# Mutating a nanobody against an HPt domain-containing protein

The target is an HPt domain-containing protein from Flavobacteriales: MEKLYSLDFVREMAGGNEEFVKQLLELFVQTVPESVDLINKHYANNDFDALGKEAHKLKSTISTVQIPSFIDKIKEMEEIGKTGTGLERLPVLMEEFNATIPKAVEQVKEEL

The starting nanobody, numbered sequentially along its chain: EVQLVESGGGLVQAGGSLRLSCVASGIDFEDANDAWYRQPPGNERDWVATIMLGLTNYADSVKGRFTVSRDNAKNTLYLQMNSLEPEDTATYYCWDYDYPIWGQGTLVTVSS

Co-folded model of the target and the binder:
Amino acid sequence: MEKLYSLDFVREMAGGNEEFVKQLLELFVQTVPESVDLINKHYANNDFDALGKEAHKLKSTISTVQIPSFIDKIKEMEEIGKTGTGLERLPVLMEEFNATIPKAVEQVKEEL
Amino acid sequence: EVQLVESGGGLVQAGGSLRLSCVASGIDFEDANDAWYRQPPGNERDWVATIMLGLTNYADSVKGRFTVSRDNAKNTLYLQMNSLEPEDTATYYCWDYDYPIWGQGTLVTVSS
């Protein structure tokens, strides 16, 4: 199965502190599913401002595990929510979001 | 524009304390992945401490003496430095992992 994430960055910054890495991964697995649910809820309710704010929060979280297939797309989702422009892009972005991020969470769980 | 501005440096006696601040503009530090680095005179920039998703990690040379914290309301990252030693003399920089930029730095001089 193709690996959606990389731990190279966080391990470099951990300086050999594997407990720090473990704690980051546990927090990622614990918090990202809630963010996925909230983003989908906001999208369904056309609350694009709230969607953008949640995308901002999630961007920092997924940056720790560097999901290269989606990091630019989460930034786009954030910007669309902040500006209200580019809404025509959201259906495709949401499809890709739901196809990618939950899979990344399942893969990271296997590291624990 | 995205800017990081360090402050709080100065001259302090060995055994003393200082609190450095890093104020961000143009980005939201809430949930941000940030670090403190320092550059001793005539030497390379060294990693000091990291905060990722609210979790902290420290270089061995400062562990137990330095504490990173964040005030989200002020968009500010702090470095509390206690039990300072002459070897802590350096220009201190904050750094943001999600928007890789450097601030201007703040000089800390620890006299014996």

All structures and binding effects here are predicted by computation, and none has been measured.

## CDR2 and the neighbouring loops

Round 1 makes L53->F, N57->F and Y99->H in the binder. In CDR2, L53 rests on target L24, L27, T61 and T64, while N57 hydrogen-bonds to target N17 and the backbone of M13 and A14. Y99 in CDR3 grazes target K59. Following these mutations, the binder is predicted to bind far less tightly. It has no reliable pose, perhaps because phenylalanine cannot replace the hydrogen bonds of N57.

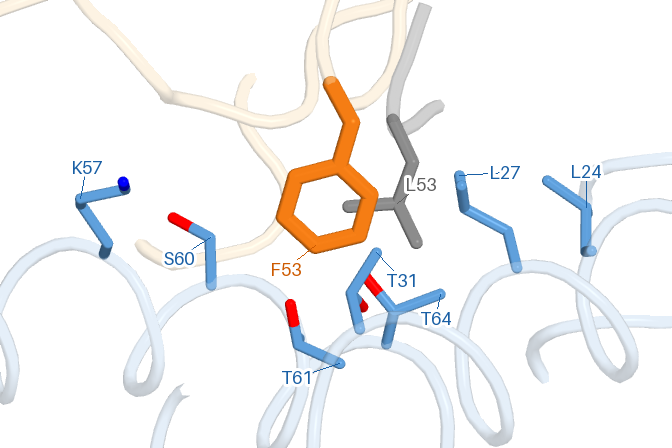
L53->F near target L24, L27, T61 and T64, with the old side chain gray, the new one orange and the target's residues blue. In every panel, a dashed line is a polar contact in that particular model; only those that persist from model to model count as bonds in the text.

Round 2 tries A32->G, L53->Y and D98->Y. A32 in CDR1 brushes target S60, L53 fills the site just described, and D98 hydrogen-bonds to target S60 and S63. The set probably impairs binding. Y53 hydrogen-bonds to target T61 but leaves T64, and Y98 lies against target K59, S63 and K75. Losing the aspartate's hydrogen bonds may outweigh these gains.

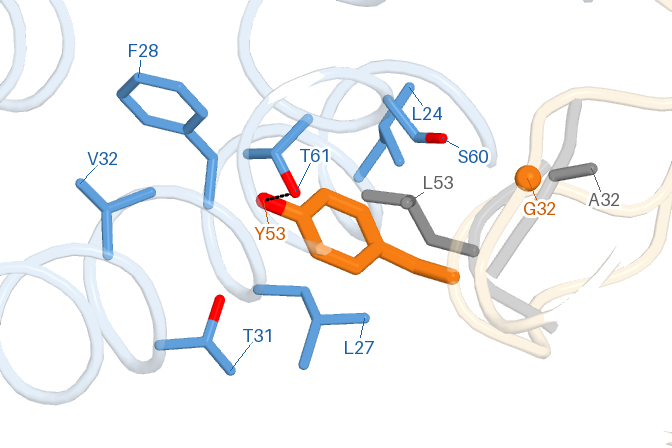
L53->Y and A32->G with target L24, L27, S60 and T61.

Round 3 combines D28->I, L55->Y and Y99->K. D28 leans on target H56, L55 covers target F20, Q23 and L24, and Y99 is peripheral. Applied to the starting design, these yield a looser predicted binder. Y55 keeps the same partners and I28 draws back from target H56, which does little to explain the decline.

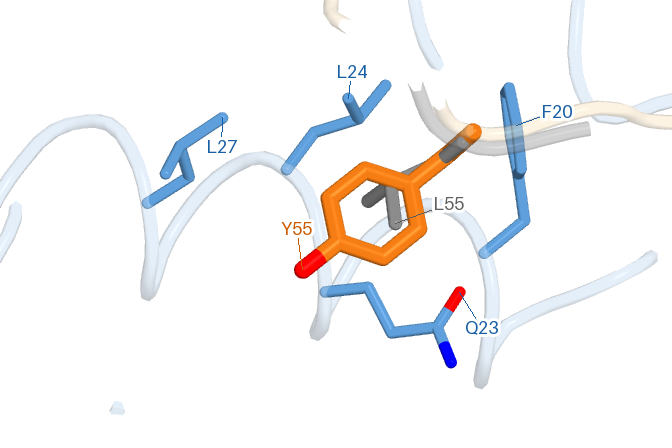
L55->Y beside target F20, Q23 and L24.

Round 4 tests A32->T, T50->S and N57->F. A32 skims target S60, T50 skims target M13 and F20, and N57 bonds to the target's M13 to N17 stretch. Here, predicted binding gets much worse. No dependable pose emerges, and the mutation shared with round 1 casts suspicion on removing the N57 amide.

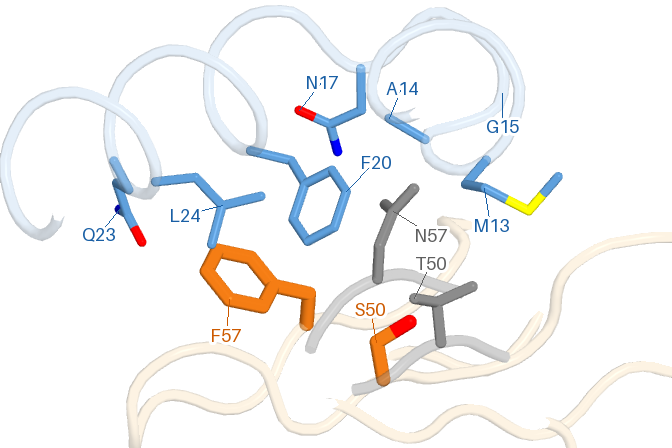
N57->F and T50->S near target M13, A14, N17 and F20.

Round 5 introduces D31->Q, N33->L and L55->W. The D31 backbone hydrogen-bonds to target S60, N33 bonds to that serine's backbone, and L55 lies over target F20, Q23 and L24. The variant's computed affinity appears far lower. Its placement is uncertain. Leucine cannot make the N33 side-chain bond, and tryptophan may be too bulky.

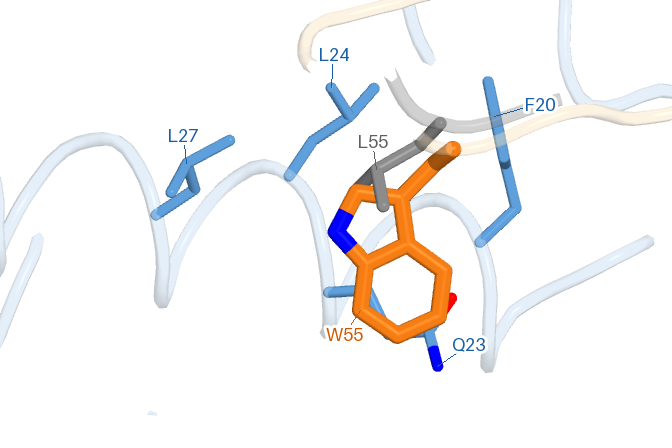
L55->W, laid onto the earlier design's pose, with target F20, Q23 and L24.

Round 6 stays within CDR2 with M52->L, G54->V and L55->V. M52 nestles among target F9, M13, F20 and L24, G54 has no lasting contact, and L55 sits on target F20, Q23 and L24. Per the model, the trio probably enhances recognition, and it becomes the working design. L52 and V55 keep their predecessors' partners, and V54 just reaches target L27. Compact, less flexible side chains may suit this greasy patch, enough to offset lost hydrogen bonds from binder D31 to target S60 and from D98 to S63.

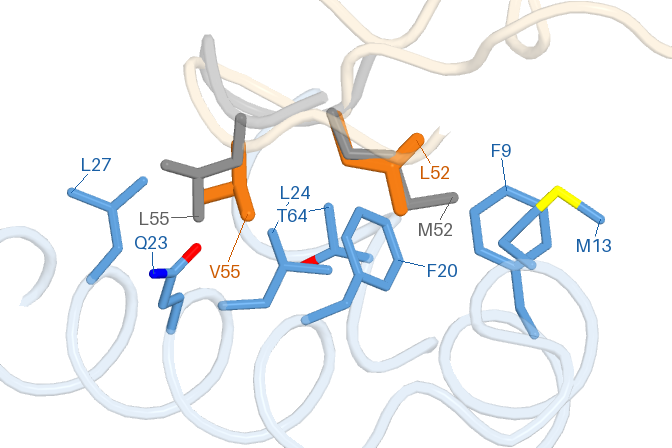
M52->L and L55->V against target F9, M13, F20, Q23 and L24.

## The patch around target F9 and M13

Round 7 makes D28->N, L52->R and Y97->F. D28 meets target H56, L52 occupies the hydrophobic patch, and Y97 in CDR3 covers target F9 and M13. With these mutations, the binder is expected to bind far less tightly than the working design. The complex cannot be modelled with confidence, plausibly because arginine brings a charge into nonpolar surroundings.

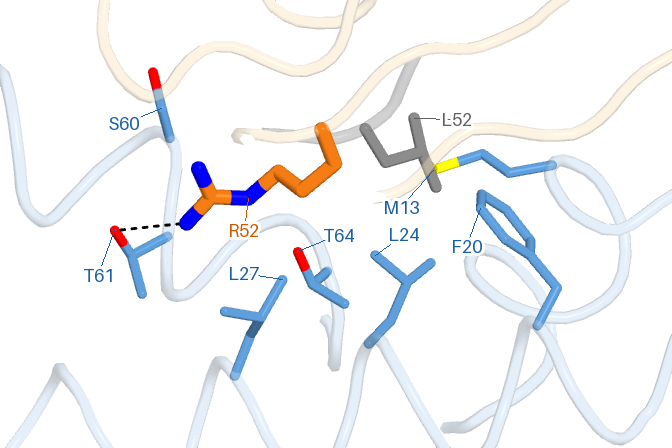
L52->R among target M13, F20 and L24.

Round 8 tries L52->F, V55->I and Y99->F. L52 and V55 share target F20 and L24, while Y99 has no regular partner. The combination probably impairs binding severely. F52 additionally reaches target V10 and I55 keeps the valine's contacts, but binder N57 loses its bond to the target M13 backbone. The extra bulk may displace the loop.

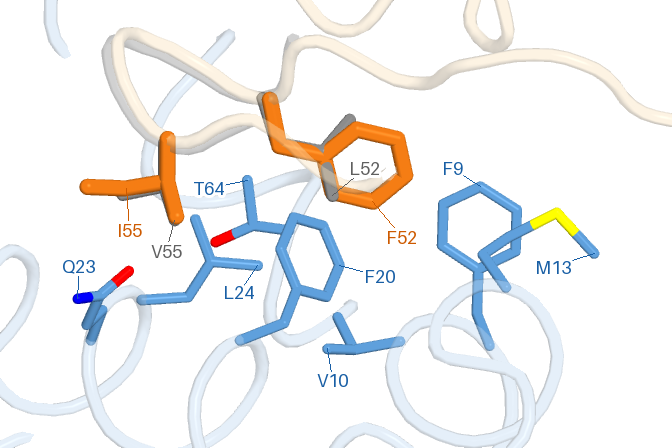
L52->F and V55->I with target F9, V10, M13, F20, Q23 and L24.

## CDR1 and the rim near target H56

Round 9 combines D28->S, A32->S and V54->T. D28 rests against target H56, while A32 and V54 only skim target S60 and L27, respectively. These yield a binder predicted to be roughly equivalent to the working design, which is kept. All the new residues touch lightly, suggesting that these edge positions accept small polar groups.

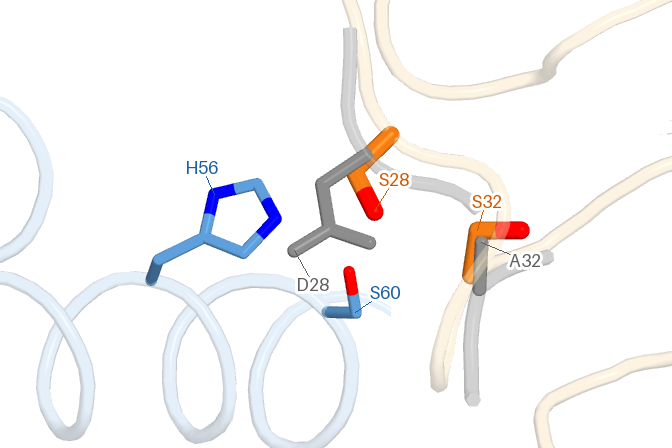
D28->S and A32->S beside target H56 and S60.

Round 10 tests D28->T, D31->F and Y97->H. D28 contacts target H56, D31 now only brushes target S60, and Y97 spans target F9 and M13. This time, predicted binding stays about where it was, and nothing is carried forward. F31 lies along target K57 and restores the backbone bond to S60. H97 gives up target M13, which binder W47 and T50 take over, so gains and losses may cancel.

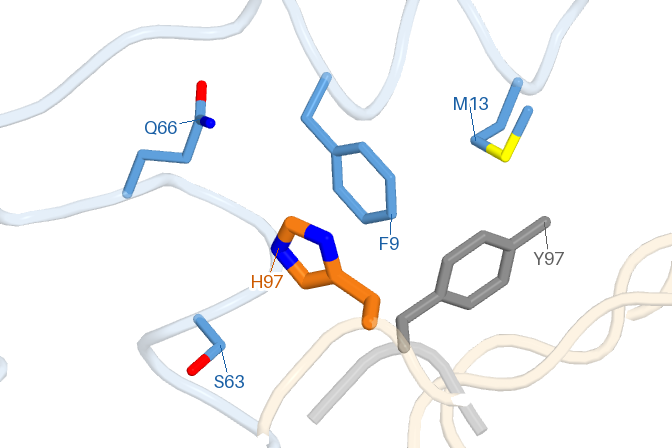
Y97->H near target F9 and M13.

## CDR2 and the surface around target F20

Round 11 introduces T50->L, L52->T and V54->I. L52 sits deep among target F9, M13, F20 and L24, with T50 lightly touching target M13 and F20, and V54 grazing L27. The variant's modelled affinity seems far lower. No trustworthy pose results. Threonine is probably too short and polar to fill the leucine's place.

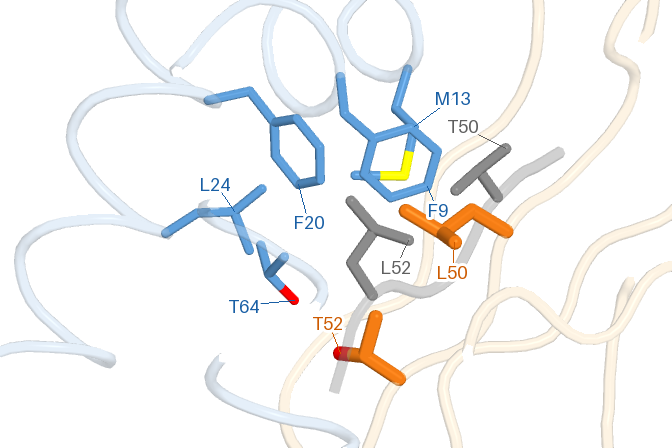
L52->T and T50->L near target F9, M13, F20 and L24.

Round 12 makes T50->I, N57->L and D98->L. T50 borders target M13, N57 hydrogen-bonds to target M13, A14 and N17, and D98 now only skims target S60 and S63. Per the model, recognition is probably badly impaired. The pose is unresolved. Leucine is about the size of asparagine, hinting that position 57 needs polarity, although the other mutations may contribute.

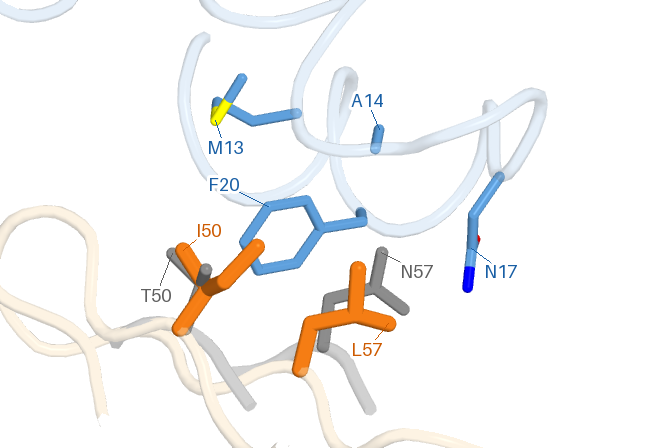
N57->L and T50->I by target M13, A14, N17 and F20.

Round 13 tries D28->E, L53->I and Y97->R. D28 adjoins target H56, L53 now contacts target L27, S60, T61 and T64, and Y97 covers target F9 and M13. Following these mutations, the binder should bind about as tightly, by prediction, so the working design stands. I53 keeps the leucine's partners. R97 stays on target F9 and trades M13 for hydrogen bonds to S63, apparently an even exchange.

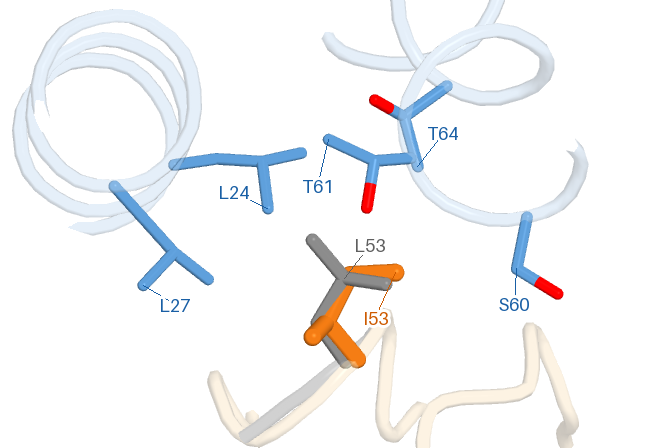
L53->I against target L27, S60, T61 and T64.

Round 14 combines L52->S, L53->A and V55->H, replacing the side chains that together cover the target from F9 and F20 across to T64. This probably weakens binding greatly. The model finds no convincing arrangement, likely because so much of the loop's hydrophobic surface is gone.

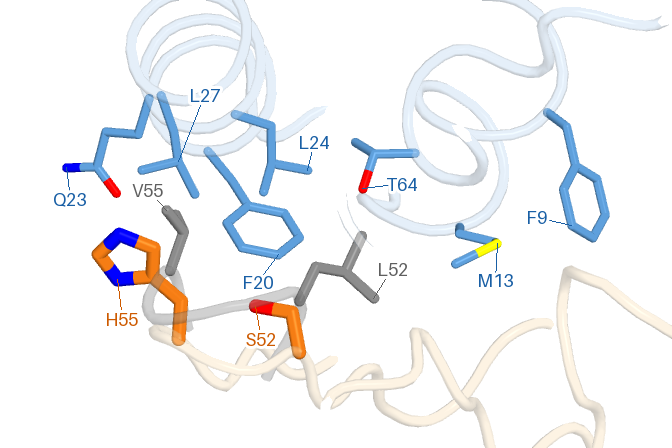
V55->H and L52->S near target F9, M13, F20, Q23 and L24.

Round 15 tests L52->F, T56->G and Y97->V. L52 and Y97 both contact target F9 and M13, and T56 brushes target F20. Applied to the working design, these yield a much looser predicted binder. Its position is poorly defined. As in round 8, phenylalanine may crowd the patch, and glycine could also slacken the loop.

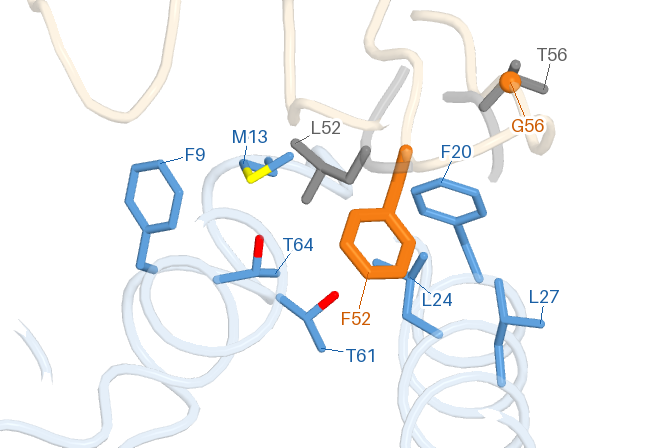
L52->F and T56->G with target F9, M13, F20 and L24.

## CDR3, CDR1 and the helix bearing target S63

Round 16 introduces L53->I, Y97->R and D98->Y. L53 reaches target L27, S60, T61 and T64, Y97 lies on target F9 and M13, and D98 skims target S60 and S63. Now predicted binding gets far worse. Y98 hydrogen-bonds to target K75, but I53 leaves target S60 and T64, and binder N33 loses its bond to S60. Round 13 tolerated the first two mutations alongside D28->E, so Y98 is the likely cause, perhaps by shifting the binder.

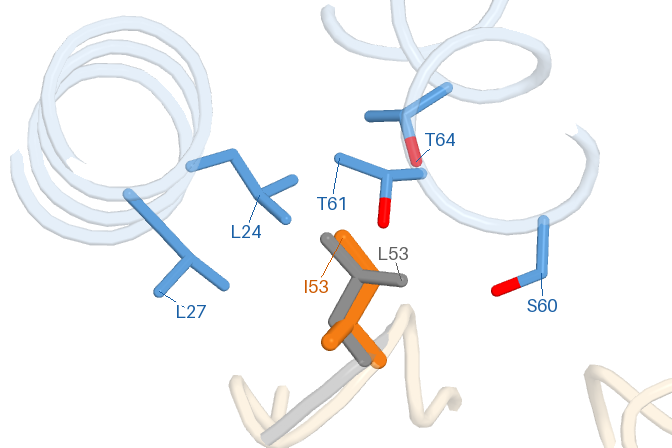
L53->I beside target L27, S60, T61 and T64.

Round 17 makes D31->Y, A32->S and Y97->K. D31 and A32 touch target S60 only faintly, and Y97 covers target F9 and M13. The variant's predicted affinity appears higher, making it the working design. Y31 lies against target K57 and makes the backbone bond to S60. K97 keeps target F9 and hydrogen-bonds to S63, as D98 does again. Lysine's carbon chain and charged tip may suit this boundary between nonpolar and polar surface, though similar contacts brought no clear gain in rounds 10 and 13.

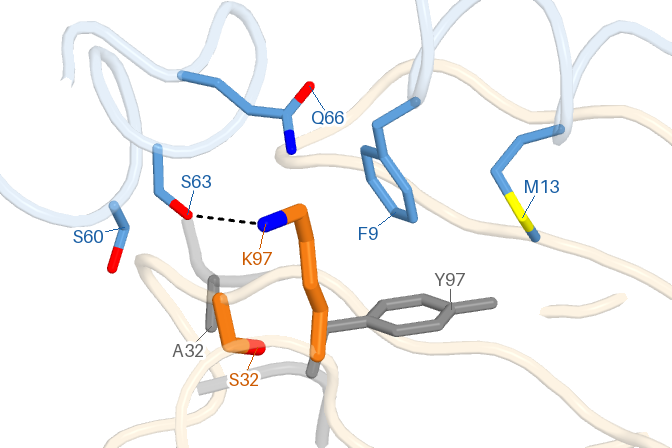
Y97->K and A32->S with target F9, M13, S60 and S63.

Round 18 tries Y31->G, K97->H and Y99->D. Y31 engages target K57 and S60, K97 bridges target F9 and S63, and Y99 has no stable contact. Per the model, these probably impair recognition, and they are dropped. G31 loses target K57. H97 reaches target M13, but neither it nor D98 bonds to S63. Both losses plausibly matter.

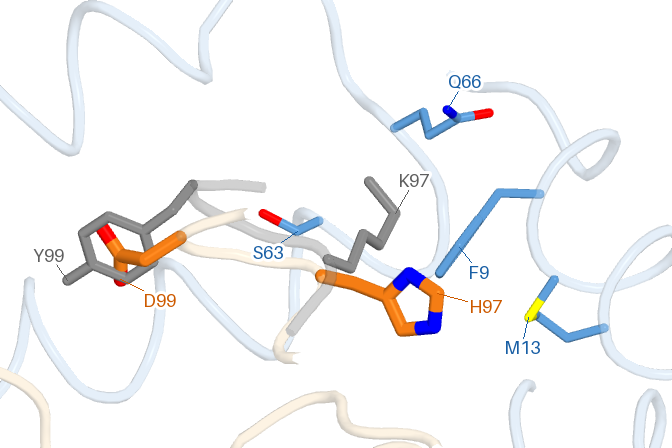
K97->H and Y99->D, shown with target F9, M13 and S63.

## What the target asks of a binder

The best design comes from round 17 and carries D31->Y, A32->S, M52->L, G54->V, L55->V and Y97->K. It has a confidently modelled interface and is predicted to bind far better than the start.

Its sequence: EVQLVESGGGLVQAGGSLRLSCVASGIDFEYSNDAWYRQPPGNERDWVATILLVVTNYADSVKGRFTVSRDNAKNTLYLQMNSLEPEDTATYYCWDKDYPIWGQGTLVTVSS

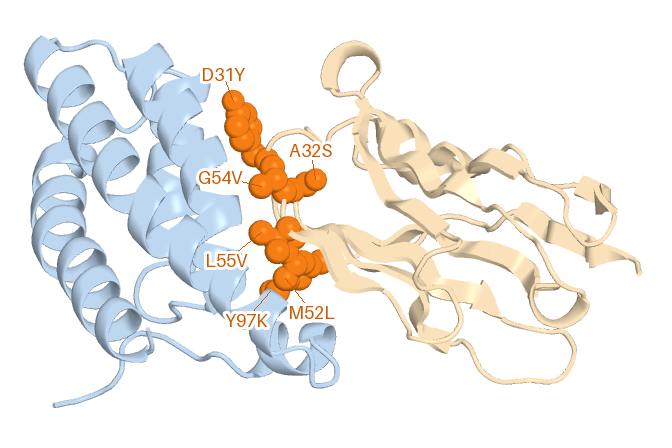
The whole final complex, with the target pale blue, the binder pale orange and side chains that differ from the start as orange spheres.

The predictions favor a compact aliphatic CDR2: L52 against target F9, F20 and L24, leucine or possibly isoleucine at 53 against target L27, T61 and T64, and V55 over target F20, Q23 and L24. Binder W47 and T50 cover target M13, and W95 meets target F9.

Around this core they favor polar anchors: N57 for target N17 and the M13 and A14 backbone, N33 for the target S60 backbone, and K97 with D98 for target S63. An aromatic ring at binder position 31 suits target K57, while position 28 appears permissive.

They disfavor aromatic, charged or small polar residues at binder position 52, rings at 53 and 55, and replacing N57 or D98 with hydrophobic or aromatic side chains. Because mutations always come in groups, each single-position preference remains an inference.